# Mutating an antibody Fv against a YbaB/EbfC family protein

The target's only tyrosine sat on a strand within the binding site, near a helix bearing exposed glutamates. The target was a YbaB/EbfC family DNA-binding protein from Weeksellaceae, and the binder was an antibody Fv. All structures and binding effects here were predicted by a model, and none was measured experimentally.

Target sequence: MLKNISTEKTILLRQKQEEIKRKLDQEFIIYNSGHISIRLSLLGNIIEISNPGSKGLIDIITIINEATTEARQLFDVKQAEMLQKELVNLI

Starting Fv: VH: QVQLQESGPGLVQPSQSLSITCTVSGFPVSYYRIHWVRQSPGKGLEWLGVIYNTGRIDYNAAFISRLSISKDNSKSQVFFKMNSLQTNDTAIYFCVRTDNLSTSLAYWGQGTLVTVSA VL: DVLMTQTPLSLPVSLGDQASISCRSSQTLEIFTNYNALEWYLQKPGQSPKLLIYKASNRASGVPDRFSGSGSGTDFTLKISRVEAADLGVYYCFQGLHDPPTFGGGTKLEIK

Predicted starting complex, target first:
Amino acid sequence: MLKNISTEKTILLRQKQEEIKRKLDQEFIIYNSGHISIRLSLLGNIIEISNPGSKGLIDIITIINEATTEARQLFDVKQAEMLQKELVNLI
Amino acid sequence: QVQLQESGPGLVQPSQSLSITCTVSGFPVSYYRIHWVRQSPGKGLEWLGVIYNTGRIDYNAAFISRLSISKDNSKSQVFFKMNSLQTNDTAIYFCVRTDNLSTSLAYWGQGTLVTVSA
Amino acid sequence: DVLMTQTPLSLPVSLGDQASISCRSSQTLEIFTNYNALEWYLQKPGQSPKLLIYKASNRASGVPDRFSGSGSGTDFTLKISRVEAADLGVYYCFQGLHDPPTFGGGTKLEIK
């Protein structure tokens, strides 16, 4: 009986994890650095860049790498928060 | 709970240096940008600089010659140092974290009053 | 630096009134398609500023729907449909698009 209940909750949790990942794969952020603005997915895919500040190429590369790093960190944070919310509902 | 708390000297004499420590909790400081903003009667709210999650720093050009920002990720602390203070540097100094999904200034410390007086 | 001009500087109201606060920037705050990098903050007496509106019109978490932001480019408005005592304080607009980030001078919302 305990094994069956644990197995059902385990399957439901995996379904929620995949659902959360699919939702987060569709999200994007705007990264503003005062000179360059980037729209990118939480997976780090760059969608749009605006360079109104005339930054040089090396500076742009640095800012892109920071933006993709921030996006991935936000993915991790949001995934953990959404999973915690689902765990409360299961308990 | 996301919290930021500034700790500074209160009173500073002209020409001396200001050091403020921002201690954070409820999030890993290595994941978020921390901004510094001050509020004074003469100039209102002024943005001073930011330290990025990677440790890179941008300063307001008006302060870059006398401002230094750094952090210690393992201690969850961000450090603010400003040299050559004058009386018009009297202000409440804030450290500020951005929001999860935006670059908005979502989480502010209480602020620490710094008075520059002879 | 981008100048953020707020009007009025002081806005006396009665509770229940509609309030309207204007912010004008010296440069456009619009980037990409329909993204306006304008934020509104409220500072209540003795407190730190709190985010109300981002992207010109999006309410931050926990902000009541009587607050609404609008505008684009260089002209933005914050409206409060029914002012409550909790809404009193100083309102600031802010831009973080152009270096350096800059705040408006503030609008004090106060009781007549």
């Amino acid at each position: 009986m305990l094994k069956n209940i644990s197995t059902e909750k385990t399957i439901l949790l995996r379904q929620k994890q995949e659902e959360i990942k699919r939702k987060l794969d569709q999200e994007f952020i705007i990264y503003n650095s005062g000179h360059i603005s980037i729209r990118l997915s939480l997976l780090g895919n760059i969608i749009e860049i605006s360079n109104p500040g005339s930054k040089g190429l090396i500076d742009i590369i640095t800012i892109i790498n920071e933006a993709t790093t921030e996006a991935r960190q936000l993915f991790d944070v949001k995934q953990a928060e959404m999973l915690q919310k689902e765990l409360v509902n299961l308990i | 709970q996301v919290q930021l708390q500034e700790s500074g000297p209160g009173l500073v004499q002209p020409s001396q240096s200001l050091s403020i420590t921002c201690t954070v909790s409820g999030f890993p400081v290595s994941y978020y940008r921390i901004h510094w903003v001050r509020q004074s009667p003469g100039k209102g709210l002024e943005w001073l600089g930011v330290i990025y999650n990677t440790g890179r720093i941008d300063y307001n050009a008006a302060f870059i010659s006398r401002l230094s920002i750094s952090k210690d990720n393992s201690k969850s602390q961000v450090f603010f140092k400003m040299n050559s203070l004058q009386t018009n540097d009297t202000a409440i100094y804030f450290c500020v974290r951005t929001d999860n999904l935006s670059t908005s200034l979502a989480y502010w410390g209480q602020g620490t009053l710094v008075t520059v007086s002879a | 630096d981008v100048l953020m001009t707020q009007t009025p500087l002081s806005l006396p109201v009665s509770l229940g009134d509609q309030a309207s606060i204007s912010c004008r920037s010296s440069q456009t705050l619009e980037i990409f398609t329909n993204y306006n990098a304008l934020e509104w903050y409220l500072q209540k007496p003795g407190q730190s500023p709190k985010l109300l509106i981002y992207k010109a019109s999006n309410r931050a978490s926990g902000v009541p729907d009587r607050f609404s932001g609008s505008g684009s480019g260089t002209d933005f408005t914050l409206k409060i449909s029914r002012v409550e005592a909790a809404d009193l304080g100083v309102y600031y607009c802010f831009q973080g698009l152009h270096d350096p980030p800059t705040f408006g001078g503030g609008t004090k919302l106060e009781i007549k």

H: and L: mark the binder's heavy and light chains, each numbered sequentially, and unprefixed residues belong to the target. Each design was made from the template, the best design up to that point.

Initially, H:Arg33 lay against Tyr31 and formed a salt bridge with Glu70, while H:Arg56 paired with Glu66. L:Phe32 rested on a patch of Ile30, Ser37, Ile38, Arg39, Glu48, Ile49 and Ser50.

## 1. H:Asn100 to Phe

Predicted affinity held level with H:Asn100 mutated to Phe. This CDR-H3 residue traded a hydrogen bond to Glu81 for packing against Leu74 and Lys78, while H:Leu101 left Lys78 and H:Thr54 lost its hydrogen bond to Glu66. Gains and losses may have cancelled, and the template stayed.

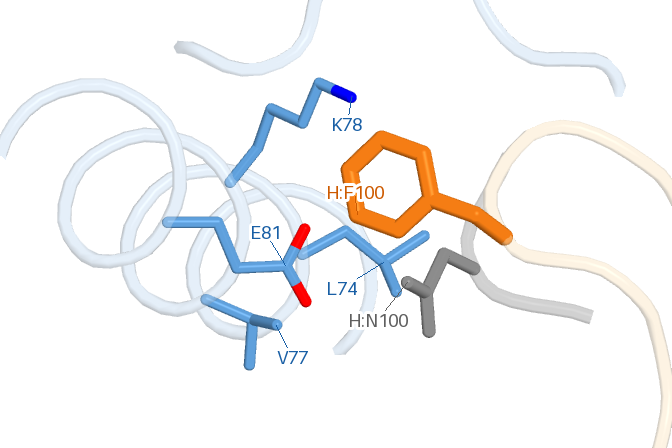
H:Asn100 to Phe near Leu74, Lys78 and Glu81, with the old side chain gray, the new one orange and target residues blue. Dashes in these pictures mark polar contacts in a single prediction; the text follows the consensus of the predictions, so the two can differ.

## 2. H:Arg33 to Lys and H:Asn53 to Thr

Mutating H:Arg33 to Lys and H:Asn53 to Thr left the prediction about even. The lysine only grazed Tyr31, Asn32 and Glu70, which arginine had engaged, and the threonine dropped a hydrogen bond to Gln73. The contacts did not explain why these losses cost so little. Neither mutation was kept.

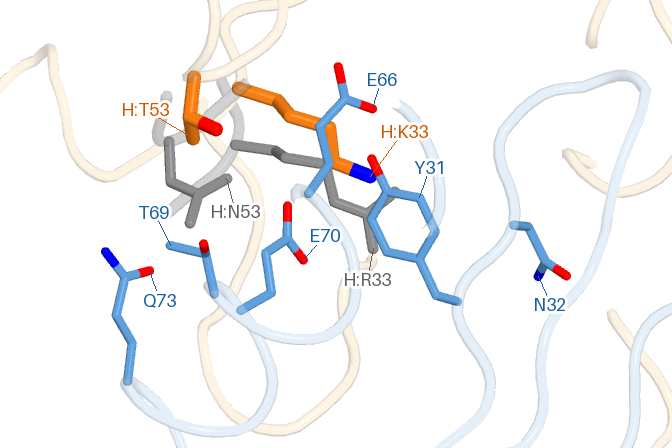
H:Arg33 to Lys and H:Asn53 to Thr, with Tyr31, Asn32, Glu70 and Gln73.

## 3. L:Phe32 to Lys

The calculation strongly disfavored L:Phe32 to Lys. The CDR-L1 ring had covered the patch around Ile30 and Arg39, but the mutant could not be placed reliably on the target. A flexible, charged side chain was presumably a poor substitute for a flat, nonpolar one.

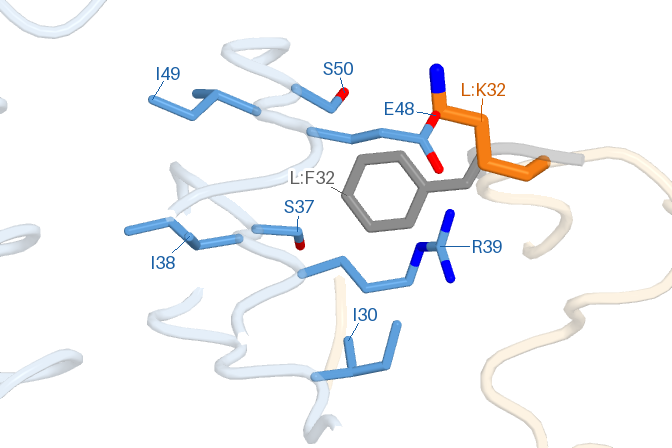
L:Phe32 to Lys, overlaid on the template's pose beside Ile30, Arg39 and Glu48.

## 4. H:Thr103 to Gln

With H:Thr103 mutated to Gln, predicted affinity rose. Threonine had only brushed Ile30 and Asn32, whereas glutamine lay against Tyr31 and hydrogen-bonded to Glu70, probably thanks to its longer reach from CDR-H3. H:Asn100 also engaged Glu70, although H:Asn53 lost its bond to Gln73. This design became the template.

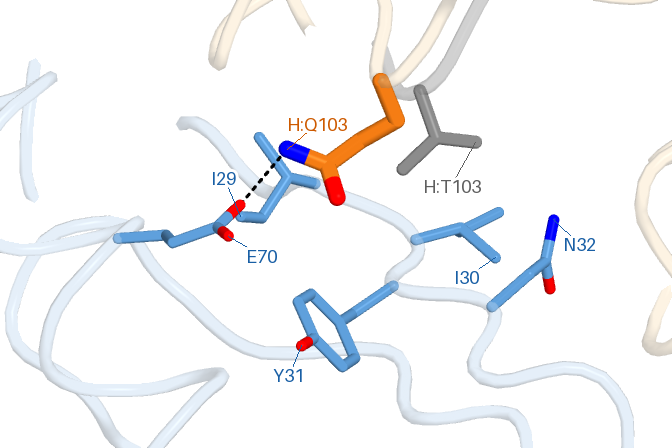
H:Thr103 to Gln among Ile30, Tyr31, Asn32 and Glu70.

## 5. H:Arg56 to His

H:Arg56 to His came out behind in the prediction. The salt bridge from CDR-H2 to Glu66 gave way to faint contact with Thr62 and Glu66. Histidine, shorter and mostly neutral, likely could not replace arginine as a partner for the carboxylate.

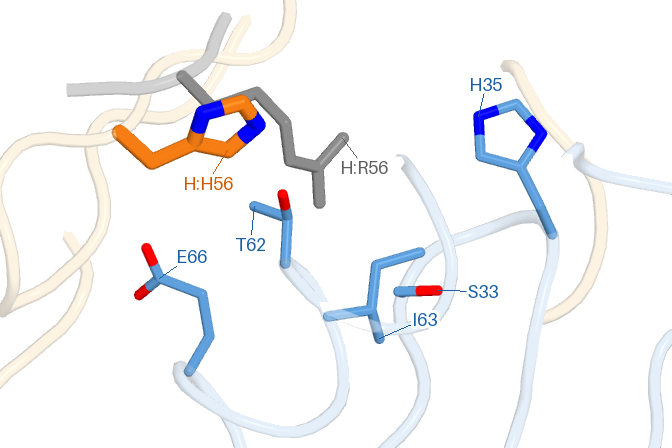
H:Arg56 to His beside Thr62, Ile63 and Glu66.

## 6. H:Asn53 to Phe and L:Phe32 to Val

Predicted affinity fell when H:Asn53 to Phe was combined with L:Phe32 to Val. H:Phe53 packed against Glu66 and Thr69 but lacked asparagine's bond to the Glu66 backbone. The valine made no lasting contact with the patch, and H:Arg33 came away from Tyr31 and Asn32. Either mutation could have contributed.

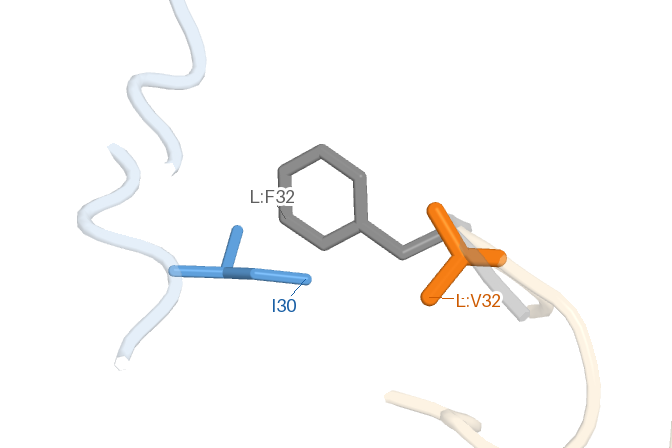
L:Phe32 to Val near Ile30, with the template overlaid on the new pose.

## 7. L:Leu97 to Phe

L:Leu97 to Phe was disfavored by the calculation. Both side chains merely skimmed Asn32, Gly34 and Ser37 from CDR-L3, so local contacts offered no explanation. Heavy-chain contacts were rearranged, with H:Tyr52 losing Ser33 and Glu66 while H:Asn53 regained Gln73.

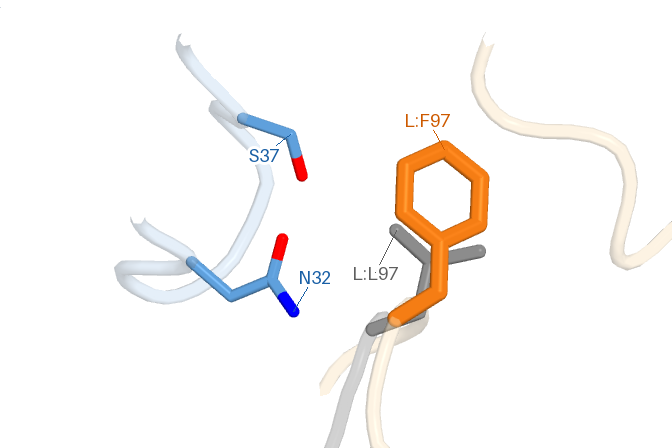
L:Leu97 to Phe next to Asn32 and Ser37.

## 8. H:Tyr52 to Arg and L:Phe32 to Gly

The design carrying H:Tyr52 to Arg and L:Phe32 to Gly came out far behind in the prediction. H:Arg52 exchanged tyrosine's contacts at Ser33 and Glu66 for Tyr31 and the Asn32 backbone, both of which H:Arg33 lost. Glycine left the patch almost bare, and the binder shifted. The missing ring and competition between the arginines were both plausible causes.

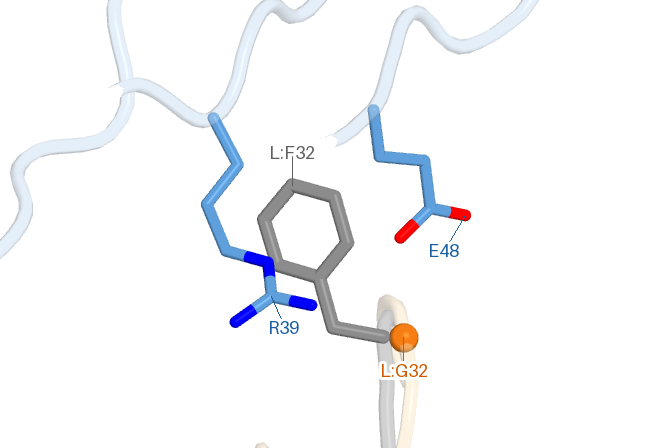
L:Phe32 to Gly near Arg39 and Glu48, with the template overlaid on the new pose.

## 9. H:Tyr31 to Asp and L:Phe32 to Tyr

Together, H:Tyr31 to Asp and L:Phe32 to Tyr left predicted affinity essentially unchanged. H:Asp31 met Gln73 through a backbone hydrogen bond in place of packing. L:Tyr32 covered most of the patch and added hydrogen bonds to Ser37, suggesting that another aromatic ring could serve there. The template was retained.

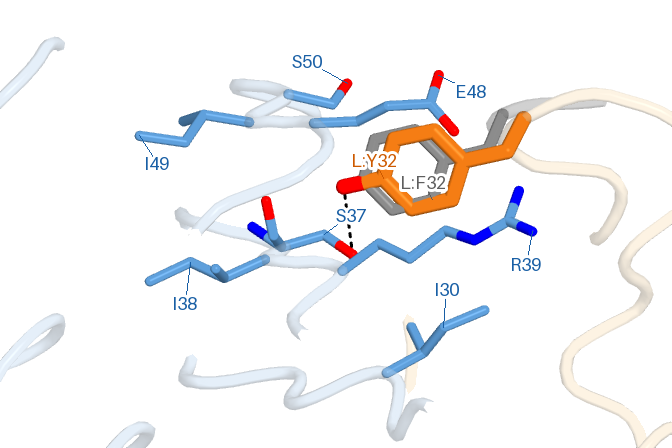
L:Phe32 to Tyr with Ile30, Ser37, Arg39 and Glu48.

## 10. H:Tyr31 to His and H:Arg33 to Leu

The calculation disfavored H:Tyr31 to His paired with H:Arg33 to Leu. Histidine preserved the packing against Gln73, but leucine lost the Glu70 salt bridge and the Asn32 backbone bond and scarcely reached Tyr31. That made leucine the likelier cause, though it was not tested alone.

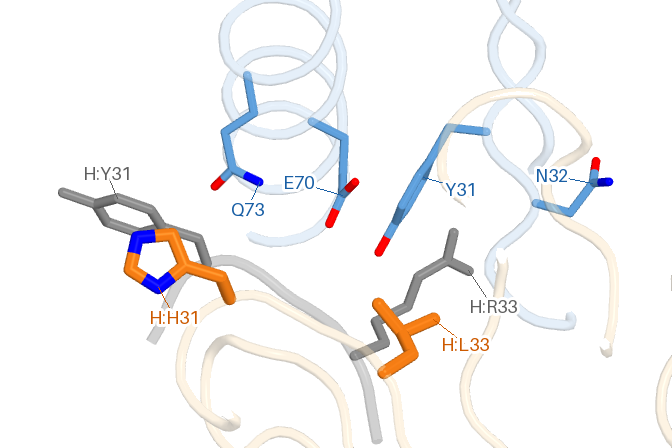
H:Tyr31 to His and H:Arg33 to Leu, with the target's Tyr31, Asn32, Glu70 and Gln73.

## 11. L:Phe32 to Ile

On mutation of L:Phe32 to Ile, predicted affinity fell. Isoleucine still met Ser37, Glu48, Ile49 and Ser50, but no longer Ile30, Ile38 or Arg39. Hydrophobicity alone seemed insufficient, as the branched side chain covered less of the patch than the ring had.

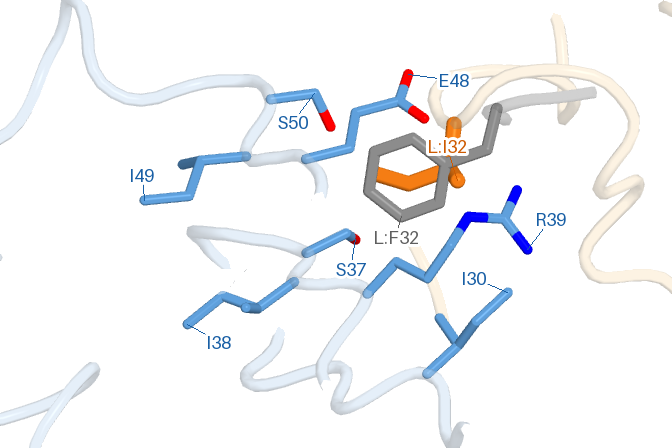
L:Phe32 to Ile at the patch containing Ile30, Ser37, Arg39 and Ile49.

## 12. H:Tyr31 to Asp and L:Phe32 to Asp

Combining H:Tyr31 to Asp with L:Phe32 to Asp made predicted affinity fall sharply. H:Asp31 stayed in contact with Gln73, while L:Asp32 replaced the ring's broad packing with a salt bridge to Arg39. Design 9 had held level with the same heavy-chain mutation, which pointed to L:Asp32. An ion pair apparently could not repay the lost packing.

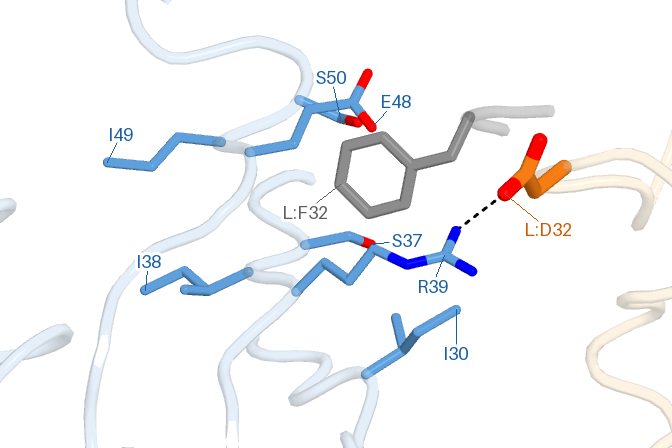
L:Phe32 to Asp with Ile30, Arg39 and Glu48.

## 13. H:Asn100 to Gly and L:Phe32 to Val

H:Asn100 to Gly with L:Phe32 to Val came out behind in the prediction. Glycine gave up asparagine's hold on Glu70 and kept only a trace of contact with Ile29 and Leu74. Valine just grazed Arg39, and the binder moved on the target. Both mutations removed packing, and their effects could not be separated.

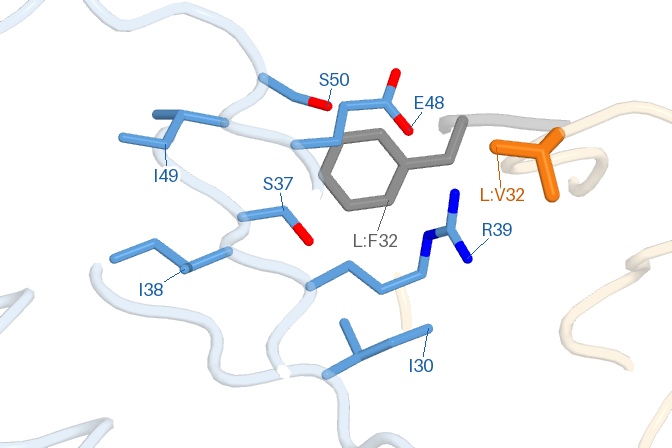
L:Phe32 to Val near Ser37, Arg39 and Glu48.

## 14. H:Asn53 to Ser and H:Arg56 to Tyr

The pairing of H:Asn53 to Ser and H:Arg56 to Tyr was disfavored by the calculation. Serine bonded to Gln73 instead of the Glu66 backbone, and tyrosine lay along Thr62, Ile63 and Glu66 without a salt bridge. As in design 5, losing the positive charge may have mattered, although serine could have shared the cost.

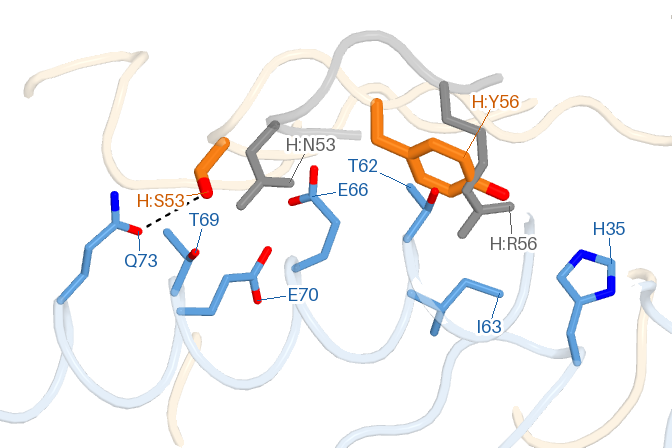
H:Asn53 to Ser and H:Arg56 to Tyr, with Thr62, Ile63, Glu66 and Gln73.

## 15. H:Arg33 to Lys and H:Asn100 to Leu

H:Arg33 to Lys with H:Asn100 to Leu came out ahead in the prediction. Lysine kept the Tyr31 packing and the Glu70 salt bridge, though not the Asn32 bond. Leucine gave up a hydrogen bond to the Glu70 backbone but packed along Glu70, Gln73 and Leu74, perhaps fitting the helix surface better. Neither mutation could be credited alone, and both joined H:Gln103 in the template.

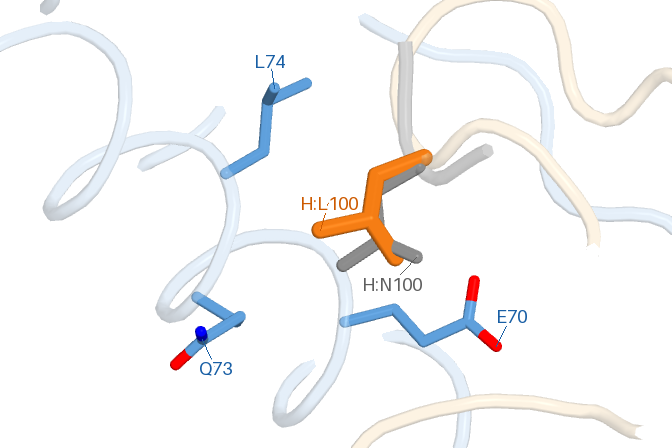
H:Asn100 to Leu beside Glu70, Gln73 and Leu74.

## 16. H:Lys33 to Tyr

Predicted affinity fell steeply with H:Lys33 mutated to Tyr. The ring touched Glu70, but the salt bridge and the packing against Tyr31 were gone, and neighboring H:Tyr32 lost Gln73. Lost charge and added bulk in CDR-H1 probably both played a part.

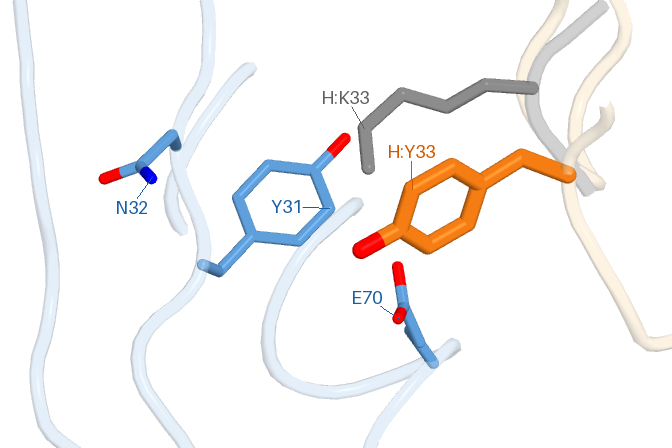
H:Lys33 to Tyr with Tyr31, Asn32 and Glu70.

## 17. H:Tyr52 to Trp and H:Gln103 to Leu

H:Tyr52 to Trp together with H:Gln103 to Leu was heavily disfavored by the calculation. Tryptophan kept Glu66 and exchanged Ser33 for Tyr31. Leucine could not form glutamine's hydrogen bond to Glu70 and hardly met Tyr31, while H:Tyr32 lost Gln73. The missing amide, the larger ring or both may have been responsible.

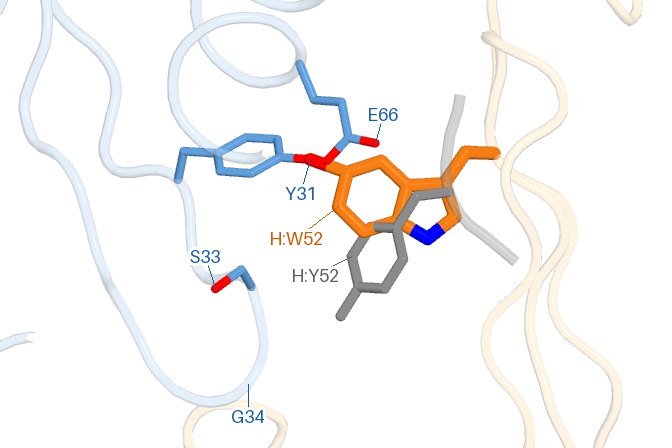
H:Tyr52 to Trp among Tyr31, Ser33, Gly34 and Glu66.

## The final design

Design 15 was the best overall, carrying H:Arg33 to Lys, H:Asn100 to Leu and H:Thr103 to Gln. It came out far ahead of the starting Fv in the prediction, and its interface was modelled with moderate confidence.

Final Fv: VH: QVQLQESGPGLVQPSQSLSITCTVSGFPVSYYKIHWVRQSPGKGLEWLGVIYNTGRIDYNAAFISRLSISKDNSKSQVFFKMNSLQTNDTAIYFCVRTDLLSQSLAYWGQGTLVTVSA VL: DVLMTQTPLSLPVSLGDQASISCRSSQTLEIFTNYNALEWYLQKPGQSPKLLIYKASNRASGVPDRFSGSGSGTDFTLKISRVEAADLGVYYCFQGLHDPPTFGGGTKLEIK

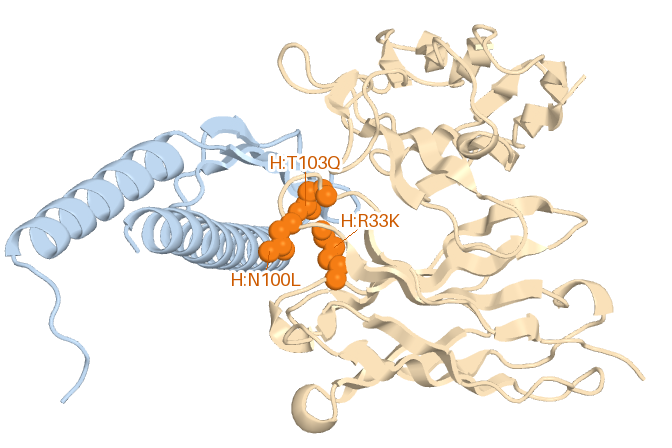
The final complex, with the target pale blue, the binder pale orange and side chains that differ from the start as orange spheres.

## What this target wants from a binder

The predictions favored an aromatic ring at L:32, Phe or apparently Tyr, spread over the patch around Ile30, Ser37 and Arg39. Every design with a small, aliphatic or charged residue there came out behind, even one that gained a salt bridge.

Around Tyr31 and Glu70, they favored Lys or Arg at H:33 and Gln at H:103, side chains long enough to lie against the ring while offering a polar tip to the carboxylate. Glu66 was best served by Arg at H:56, supported by H:Tyr52, H:Asn53 and H:Thr54. Farther along the helix, Leu at H:100 was favored against Gln73 and Leu74, at least alongside H:Lys33.

The predictions argued against removing the light-chain ring or putting neutral residues in place of the positive charges facing Glu66 and Glu70, even when the replacement offered new packing.